# A minibinder on the strands and loop of a C2 domain-containing protein

An isoleucine sits beside a proline in a loop near the end of the target chain, offering a hydrophobic surface next to a group of strands. The target is a C2 domain-containing protein from Pentapetalae, and the sequence used may represent just one domain of it.

Target sequence: MENQLGLLRIRIVRGINLAIRDLRSSDPYVVVRMGKQKLKTRVVKKSVNPEWNEDLTLCVAEPILPIKLQVYDKDTFSRDDKMGDAELDIVPFIDAVRMTRFKNIPNGVIISRIIPSRKNCYSEESCIVYENGKVVQNAFVRLRNVECGEIELRLQWLDIPGSKNL

The starting design was a 73-residue minibinder that met the target with its second and third helices.

Starting sequence: SAEERERIVAELLAELQAAAGGHTPEEREWMVDAFLQHAKHAGDDTEEIAAFTEGFVVLFEKARQEKLRREQQ

The two are predicted to dock like this:
């Protein structure tokens, strides 16, 4: 049995300047994976700046695995085209959650800062913040294997009612 | 099939609700909503829904036991 740590909400906020894959349409949706877990957003038709604003819930267990994103263009009559991918290392986020179990962290405090580098997909500095009793991280990620596009997303740790995990 | 999926989802939800004995109605409602949201985004992947349910039951049982322990203090 895996050691279950808790629940992670990933909000897929929007796509920014996504690639055009077909002269006839570009109907993007996002597939989110963590290990064997696989979740999808709805399809937003005819947009390269789609606004999904969808909350997807993942179960996090040891060993901690990265979140993998893949953007697709939905096609009614053929296989969906890839519109880029990204990978998120969530270890810093999980470490921040653990810190709040040991320390009294003031509301609004930045727990950690993650700087864009060649080893991650962040396009801007991403901060892990303690906000209103919750650990959250807002992020913009650059898509790989594609000519353009970014995804705006938000991570939030979910406490089971009546308890705090980790 | 769609009918098979709905039957499996209903069975998994029943399993989850059975594991929620001792929780308040509000806690059970939260649990049900989280499960249904996950199932919606898993689509037709009933194996994914089942794996999530297994993990979710474990987490909810841990939460229940911690609550009981605190109440004994």
């Amino acid at each position: 049995m895996e050691n279950q740590l808790g629940l992670l909400r990933i909000r897929i906020v929007r796509g920014i300047n996504l690639a055009i894959r077909d002269l006839r349409s570009s109907d993007p949706y996002v597939v989110v994976r963590m290990g064997k877990q696989k979740l999808k957003t709805r399809v937003v038709k005819k947009s390269v700046n789609p606004e999904w604003n969808e909350d997807l819930t993942l179960c996090v267990a040891e060993p901690i695995l990265p979140i993998k994103l893949q953007v697709y263009d939905k096609d009614t009559f053929s296989r969906d085209d890839k519109m880029g991918d990204a990978e998120l290392d969530i270890v810093p986020f999980i470490d921040a959650v653990r810190m709040t179990r040991f320390k009294n962290i003031p509301n609004g405090v930045i727990i950690s800062r993650i700087i864009p580098s060649r080893k991650n997909c962040y396009s801007e500095e991403s901060c892990i913040v303690y906000e209103n009793g919750k650990v959250v991280q807002n992020a913009f990620v650059r898509l790989r294997n594609v000519e353009c596009g970014e995804i705006e997303l938000r991570l939030q740790w979910l406490d089971i009612p009546g308890s705090k995990n980790l | 099939s769609a009918e098979e999926r709905e039957r499996i989802v209903a069975e998994l939800l029943a399993e989850l609700q059975a594991a929620a004995g001792g929780h308040t109605p509000e806690e059970r409602e939260w649990m049900v909503d989280a499960f249904l949201q996950h199932a919606k985004h898993a689509g037709d992947d009933t194996e994914e829904i089942a794996a999530f349910t297994e993990g979710f039951v474990v987490l909810f049982e841990k939460a229940r036991q911690e609550k009981l322990r605190r109440e004994q203090q």

All structures and binding effects described here were predicted by computation, and none was measured in a laboratory. Each variant carried one substitution and was compared with the reference, meaning the best design up to that point.

## Helix 2 along the strands

The first variant changed binder His41 to Met. The histidine lay against target Leu39 and Leu56, hydrogen-bonded to target Glu54, and shared a backbone-to-backbone hydrogen bond with target Lys40. Predicted binding after this substitution was far weaker, and the starting design remained the reference. Methionine touched target Lys38, Leu39 and Lys40 but made neither hydrogen bond, and contacts shifted elsewhere on both helices. The histidine probably helped set the binder's position on the strands in a way that a flexible, nonpolar chain could not.

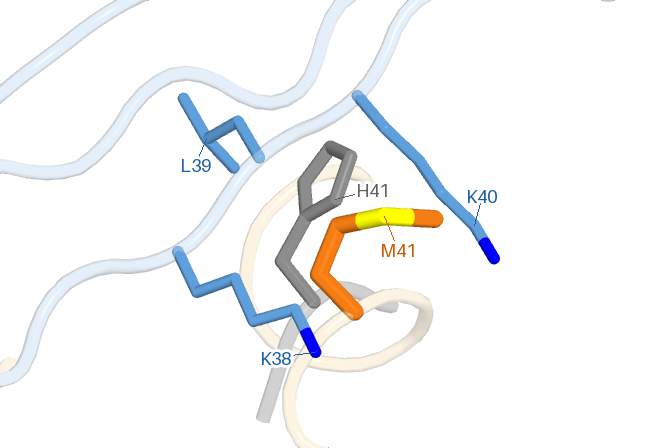
Binder His41 to Met, with the old binder laid onto the new pose, the old side chain in gray, the new one in orange, and target Lys38, Leu39 and Lys40 in blue. Throughout, dashed lines are the polar contacts of just the one model drawn; the discussion ignores those that don't recur across predictions.

One turn back along the helix came Gln37 to Ile. This binder glutamine rested on target Asp55 and hydrogen-bonded to its backbone. With isoleucine in place, the binder was predicted to bind about as well, and the reference stood. Isoleucine only grazed Asp55, and its side chain cannot form hydrogen bonds, which suggests that the glutamine's bond had been worth little.

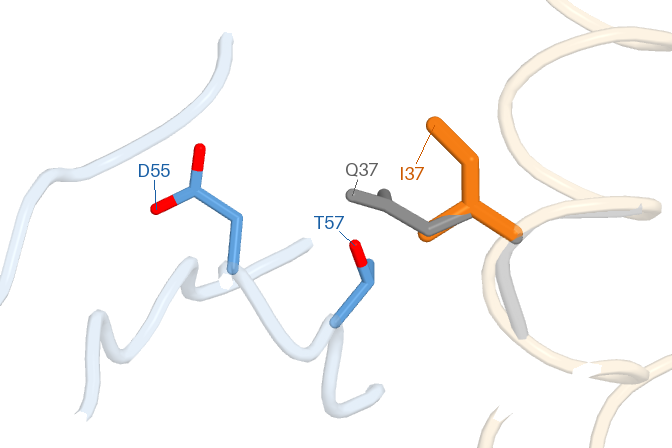
Binder Gln37 to Ile, with target Asp55 and Thr57.

## Helix 3 between strand and loop

Binder Leu59 to Phe altered a residue nestled among target Gln4, Gly6, Leu7 and Ile160. In this binder, the substitution reduced modelled binding and was set aside. The ring retained target Gly6 and Ile160 and reached Asn165, but left Gln4 and Leu7, while binder Gln37 lost its bond to the target backbone. The bulkier side chain may have nudged the binder away from the strands and toward the loop, where new contacts appeared.

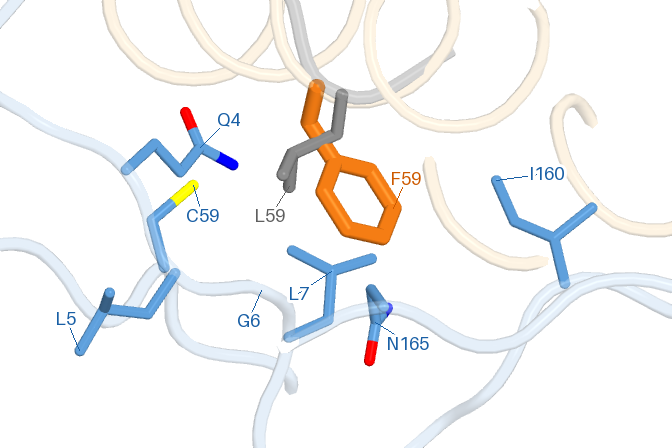
Binder Leu59 to Phe, with target residues including Gln4, Gly6, Leu7, Ile160 and Asn165.

Leu59 to Val put a shorter, branched side chain at the same junction. It registered as probably neutral for predicted affinity, so leucine stayed. Valine held on to target Gly6 alone. Since shedding the other contacts cost little, this position seemed to tolerate a gap more readily than extra bulk.

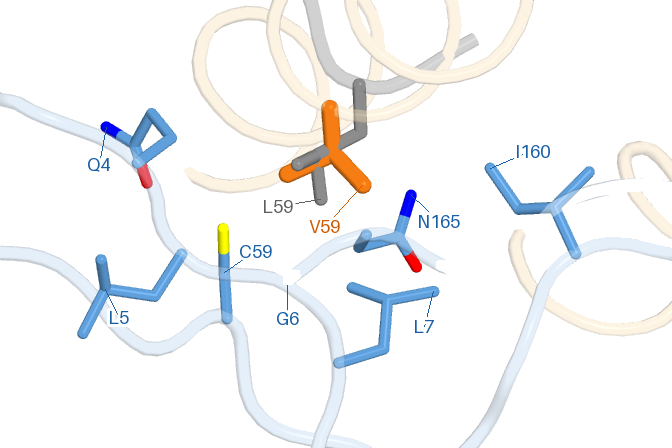
Binder Leu59 to Val, with target residues including Gln4, Gly6, Leu7 and Ile160.

## The strand around target Thr57

Binder Gln37 to Asn shortened the side chain that contacted target Asp55 and its backbone, while preserving the amide. Computed binding by this variant far surpassed that of the reference, and it became the new reference. Asparagine hydrogen-bonded to the backbone of target Asp55 and Thr57, and also to the Thr57 side chain. An amide can both donate and accept hydrogen bonds, and the shorter linker probably placed it where the strand could satisfy both roles. That would explain why glutamine, with the same chemistry but a different reach, had done no better than isoleucine.

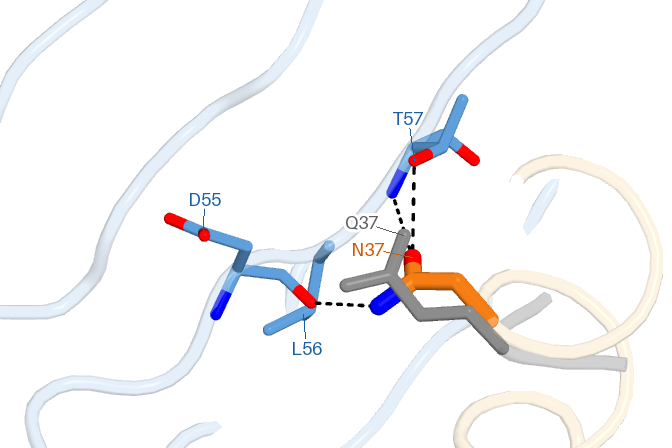
Binder Gln37 to Asn, with target Asp55, Leu56 and Thr57.

## Polar side chains along helix 3

Binder Lys62 to Arg exchanged one positive side chain for another. In the reference, the lysine hydrogen-bonded to target Asn3 and to the backbone of target Gln4. Predicted binding after the substitution was about the same, and lysine was retained. Arginine kept only the backbone bond, so the link to Asn3 appeared dispensable.

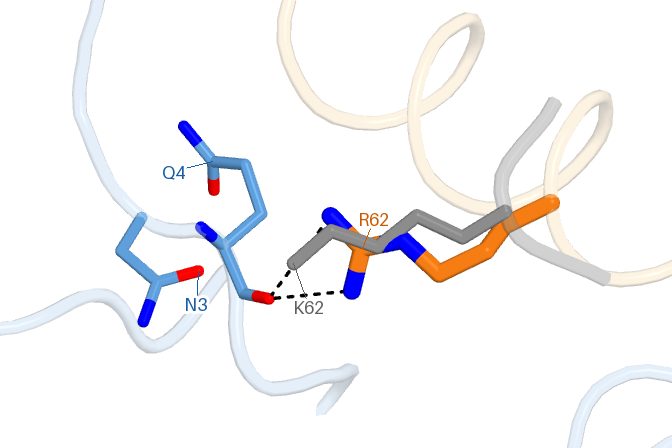
Binder Lys62 to Arg, with target Asn3 and Gln4.

Near the end of the helix, binder Arg70 to His replaced a residue that just brushed target Gly162. With histidine in place, expected binding was much as before, and the reference was unchanged. Histidine found no lasting partner, although binder Glu54 now touched target Met1. A position so peripheral probably had little to lose.

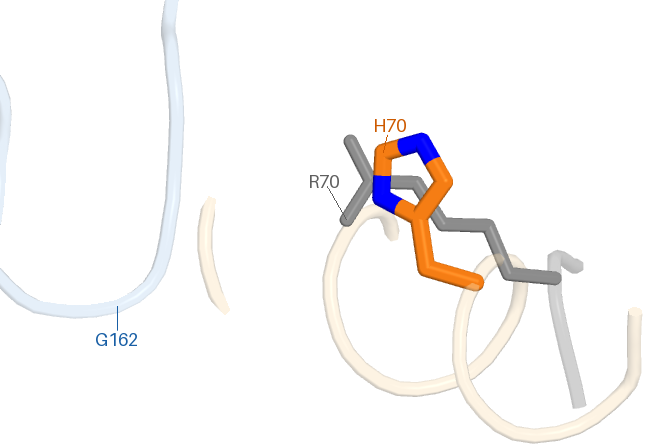
Binder Arg70 to His, with target Gly162.

Toward the other end of the helix, binder Glu48 to Ser changed a residue that leaned on target Gln37. This substitution boosted predicted binding and was carried forward alongside Asn37. Serine kept that contact and hydrogen-bonded to the backbone of target Lys38, as glutamate had done in the starting design but no longer did in the reference. Binder His38 also gained contact with target Gln37, and binder Phe52 with target Leu58. A small polar residue may have let both helices settle more closely against the strands.

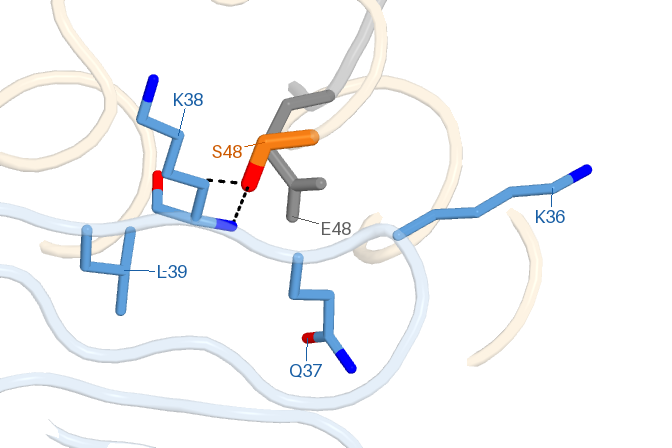
Binder Glu48 to Ser, with target Lys36, Gln37, Lys38 and Leu39.

Binder Lys62 to Arg was then tried with Ser48 present, the lysine still bonding to target Asn3 and the Gln4 backbone. The prediction indicated no clear change in affinity, and the substitution was not kept. Arginine again bonded only to the Gln4 backbone, apparently indifferent to the change farther along the helix.

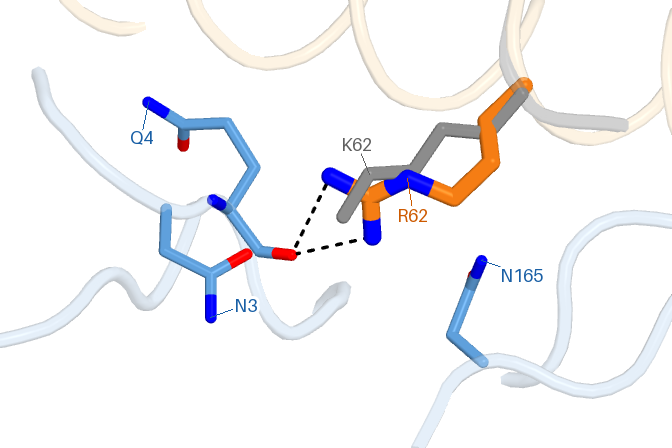
Binder Lys62 to Arg, with target Asn3, Gln4 and Asn165.

## Packing across the loop and strands

On helix 2, binder Met31 to Phe replaced a side chain that scarcely reached target Ile160 and Pro161. Modelled binding by this variant resembled that of the reference, which stayed in place. The ring lay against both loop residues, and contacts formed elsewhere, but binder Phe56 and Phe60 lost touch with target Ile160 and binder Lys62 lost its bond to target Asn3. The gains and losses may have cancelled.

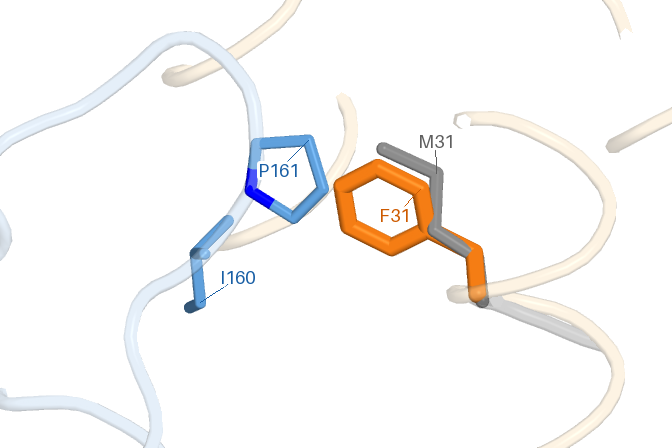
Binder Met31 to Phe, with target Ile160 and Pro161.

Binder His38 to Phe swapped a polar ring for a nonpolar one. The histidine sat against target Gln37 and Leu39 and hydrogen-bonded to the backbone of target Thr57. Binding afterward was computed to be about the same, and histidine remained. Phenylalanine preserved the packing without the hydrogen bond, and binder Asn37 also lost its bonds to Thr57. New contacts from binder Ser48 to target Lys38 and binder Ala51 to target Lys36 may have compensated, but the contacts do not fully explain the result. It cautions against crediting the advantage of Asn37 to the Thr57 bonds alone.

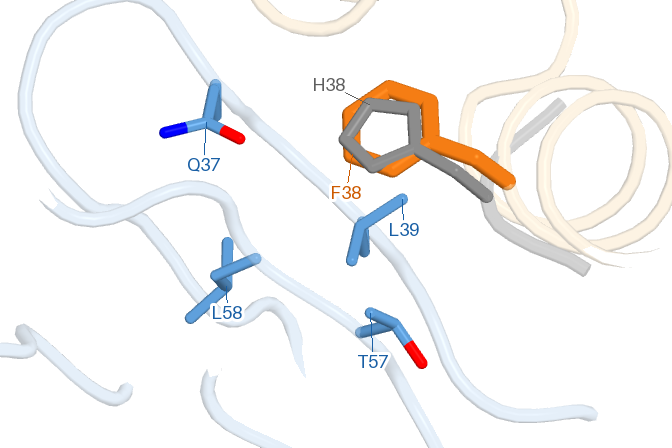
Binder His38 to Phe, with target Gln37, Leu39, Thr57 and Leu58.

On helix 3, binder Leu59 to Ile moved the branch point of the side chain touching target Gln4, Gly6, Leu7 and Ile160. With isoleucine in place, the binder was predicted to hold the target about equally well, so the reference stood. Isoleucine kept target Gln4 and Gly6 and traded the others for Cys59, while some loop contacts changed elsewhere. Taken with valine and phenylalanine, this suggested room for various aliphatic shapes but a poorer fit for an aromatic ring.

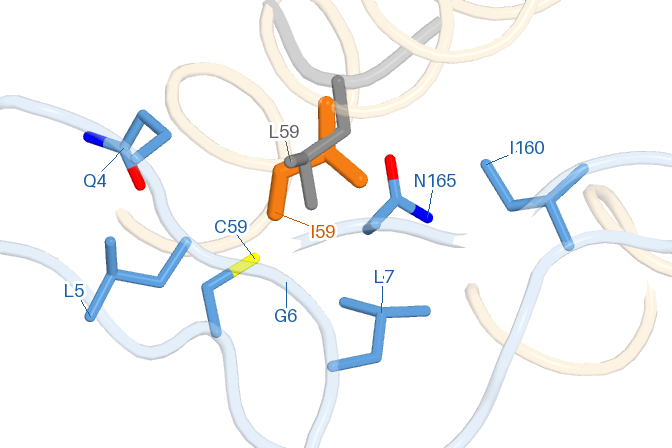
Binder Leu59 to Ile, with target residues including Gln4, Gly6, Leu7, Cys59 and Ile160.

Binder Trp30 to Phe shrank a helix 2 ring system that spanned target Leu7, Leu158, Ile160 and Pro161. In this binder, the substitution did not appreciably alter expected binding and was not adopted. Phenylalanine reached all of those residues except Leu158, with a few shifts in other loop contacts. The smaller ring seemed to cover enough of the hydrophobic patch.

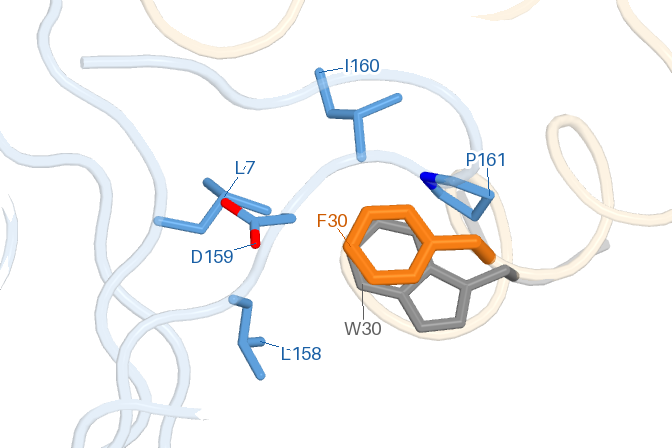
Binder Trp30 to Phe, with target Leu7 and Leu158 through Pro161.

## Side chains facing the target backbone

Binder Lys62 to Gln removed the charge from the residue bonded to target Asn3 and the Gln4 backbone. It came out as probably neutral for computed affinity, and lysine stayed. Glutamine made only glancing contact with target Asn3, Gln4 and Asn165. Neither the charge nor the hydrogen bonds seemed to matter much here, perhaps because water competes well for polar groups at the edge of an interface.

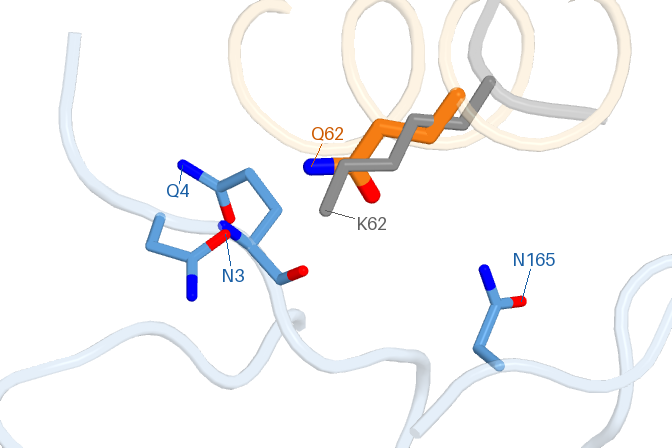
Binder Lys62 to Gln, with target Asn3, Gln4 and Asn165.

Binder Ser48 to Ile replaced the residue that touched target Gln37 and bonded to the backbone of target Lys38. Predicted binding by this variant trailed that of the reference, so serine was kept. Isoleucine rested on Lys38 without the hydrogen bond, and the contacts that binder His38 and Phe52 had gained with serine disappeared. Both glutamate and isoleucine thus fared worse than serine, consistent with a close approach that suits a small hydrogen-bonding residue.

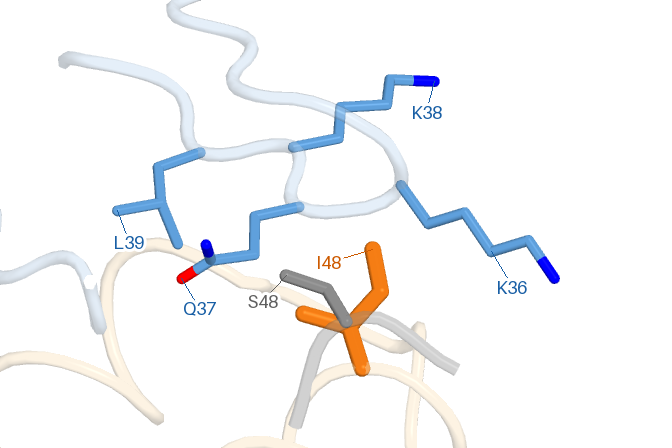
Binder Ser48 to Ile, with target Lys36, Gln37, Lys38 and Leu39.

## Aromatic residues around target Ile160

Binder Phe60 to Ile changed a helix 3 residue whose ring lay against target Ile160. Modelled binding after this substitution was stronger, and the variant became the reference. The new isoleucine had no consistent contact with the target, and binder Glu66 went from hydrogen-bonding with target Ser163 to simply touching it. These contacts do not account for the gain. Relief of crowding near the loop, or better packing within the binder, is possible but unproven.

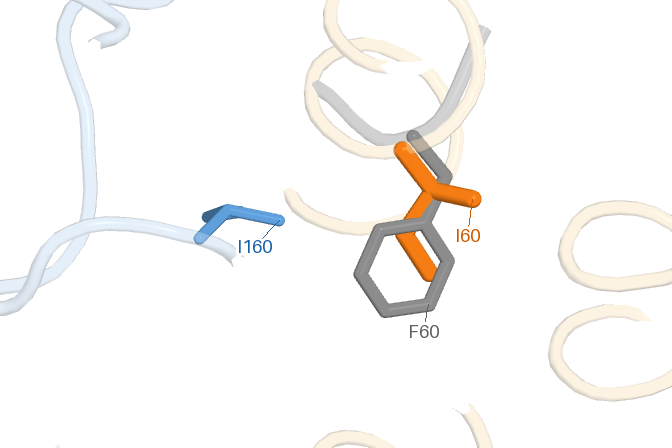
Binder Phe60 to Ile, with target Ile160.

Binder Trp30 to Phe was repeated with Ile60 present, where tryptophan still covered target Leu7, Leu158, Ile160 and Pro161. With phenylalanine in place, the binder was expected to bind about the same, and tryptophan was retained. This time the smaller ring reached the whole set, and binder Glu66 regained its hydrogen bond to target Ser163. Either aromatic residue appeared adequate in both backgrounds.

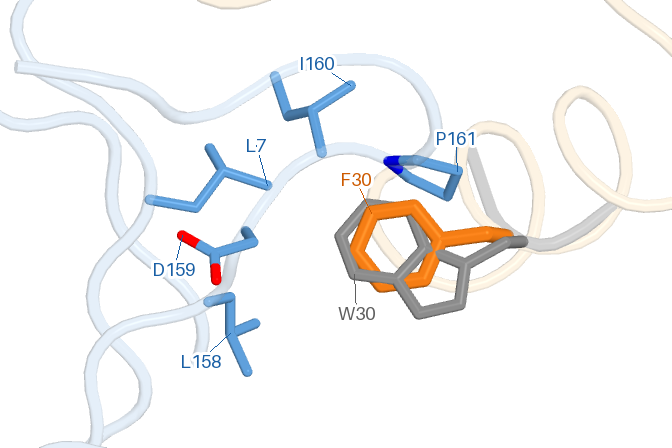
Binder Trp30 to Phe, with target Leu7, Leu158, Asp159, Ile160 and Pro161.

## The interface as a whole

The best design combined Gln37 to Asn, Glu48 to Ser and Phe60 to Ile. It ranked far above the starting design in predicted binding, and its interface was modelled with confidence.

Final sequence: SAEERERIVAELLAELQAAAGGHTPEEREWMVDAFLNHAKHAGDDTESIAAFTEGFVVLIEKARQEKLRREQQ

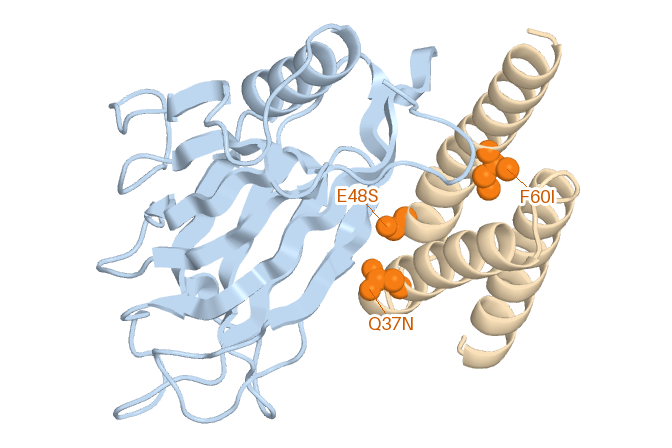
The final complex, with the target in pale blue, the binder in pale orange, and side chains that differ from the start as orange spheres.

Along the target's strands, the predictions favor polar residues sized to meet the backbone. On the binder, that means asparagine at 37 facing target Asp55 and Thr57, histidine at 41 beside target Leu39 and Lys40, and a small serine at 48 next to target Lys38. Binder position 38 accepted either histidine or phenylalanine.

Around target Leu7, Ile160 and Pro161, the predictions favor hydrophobic cover without excess bulk: tryptophan or phenylalanine at binder position 30, an aliphatic residue at 59, and isoleucine over phenylalanine at 60. Binder Phe52 and Phe56 also lined this surface but were never varied, while the substitutions at 31, 62 and 70 made little difference. The choices to avoid, by these predictions, are methionine at 41 above all, glutamine or isoleucine in place of asparagine at 37, glutamate or isoleucine at 48, and phenylalanine at 59.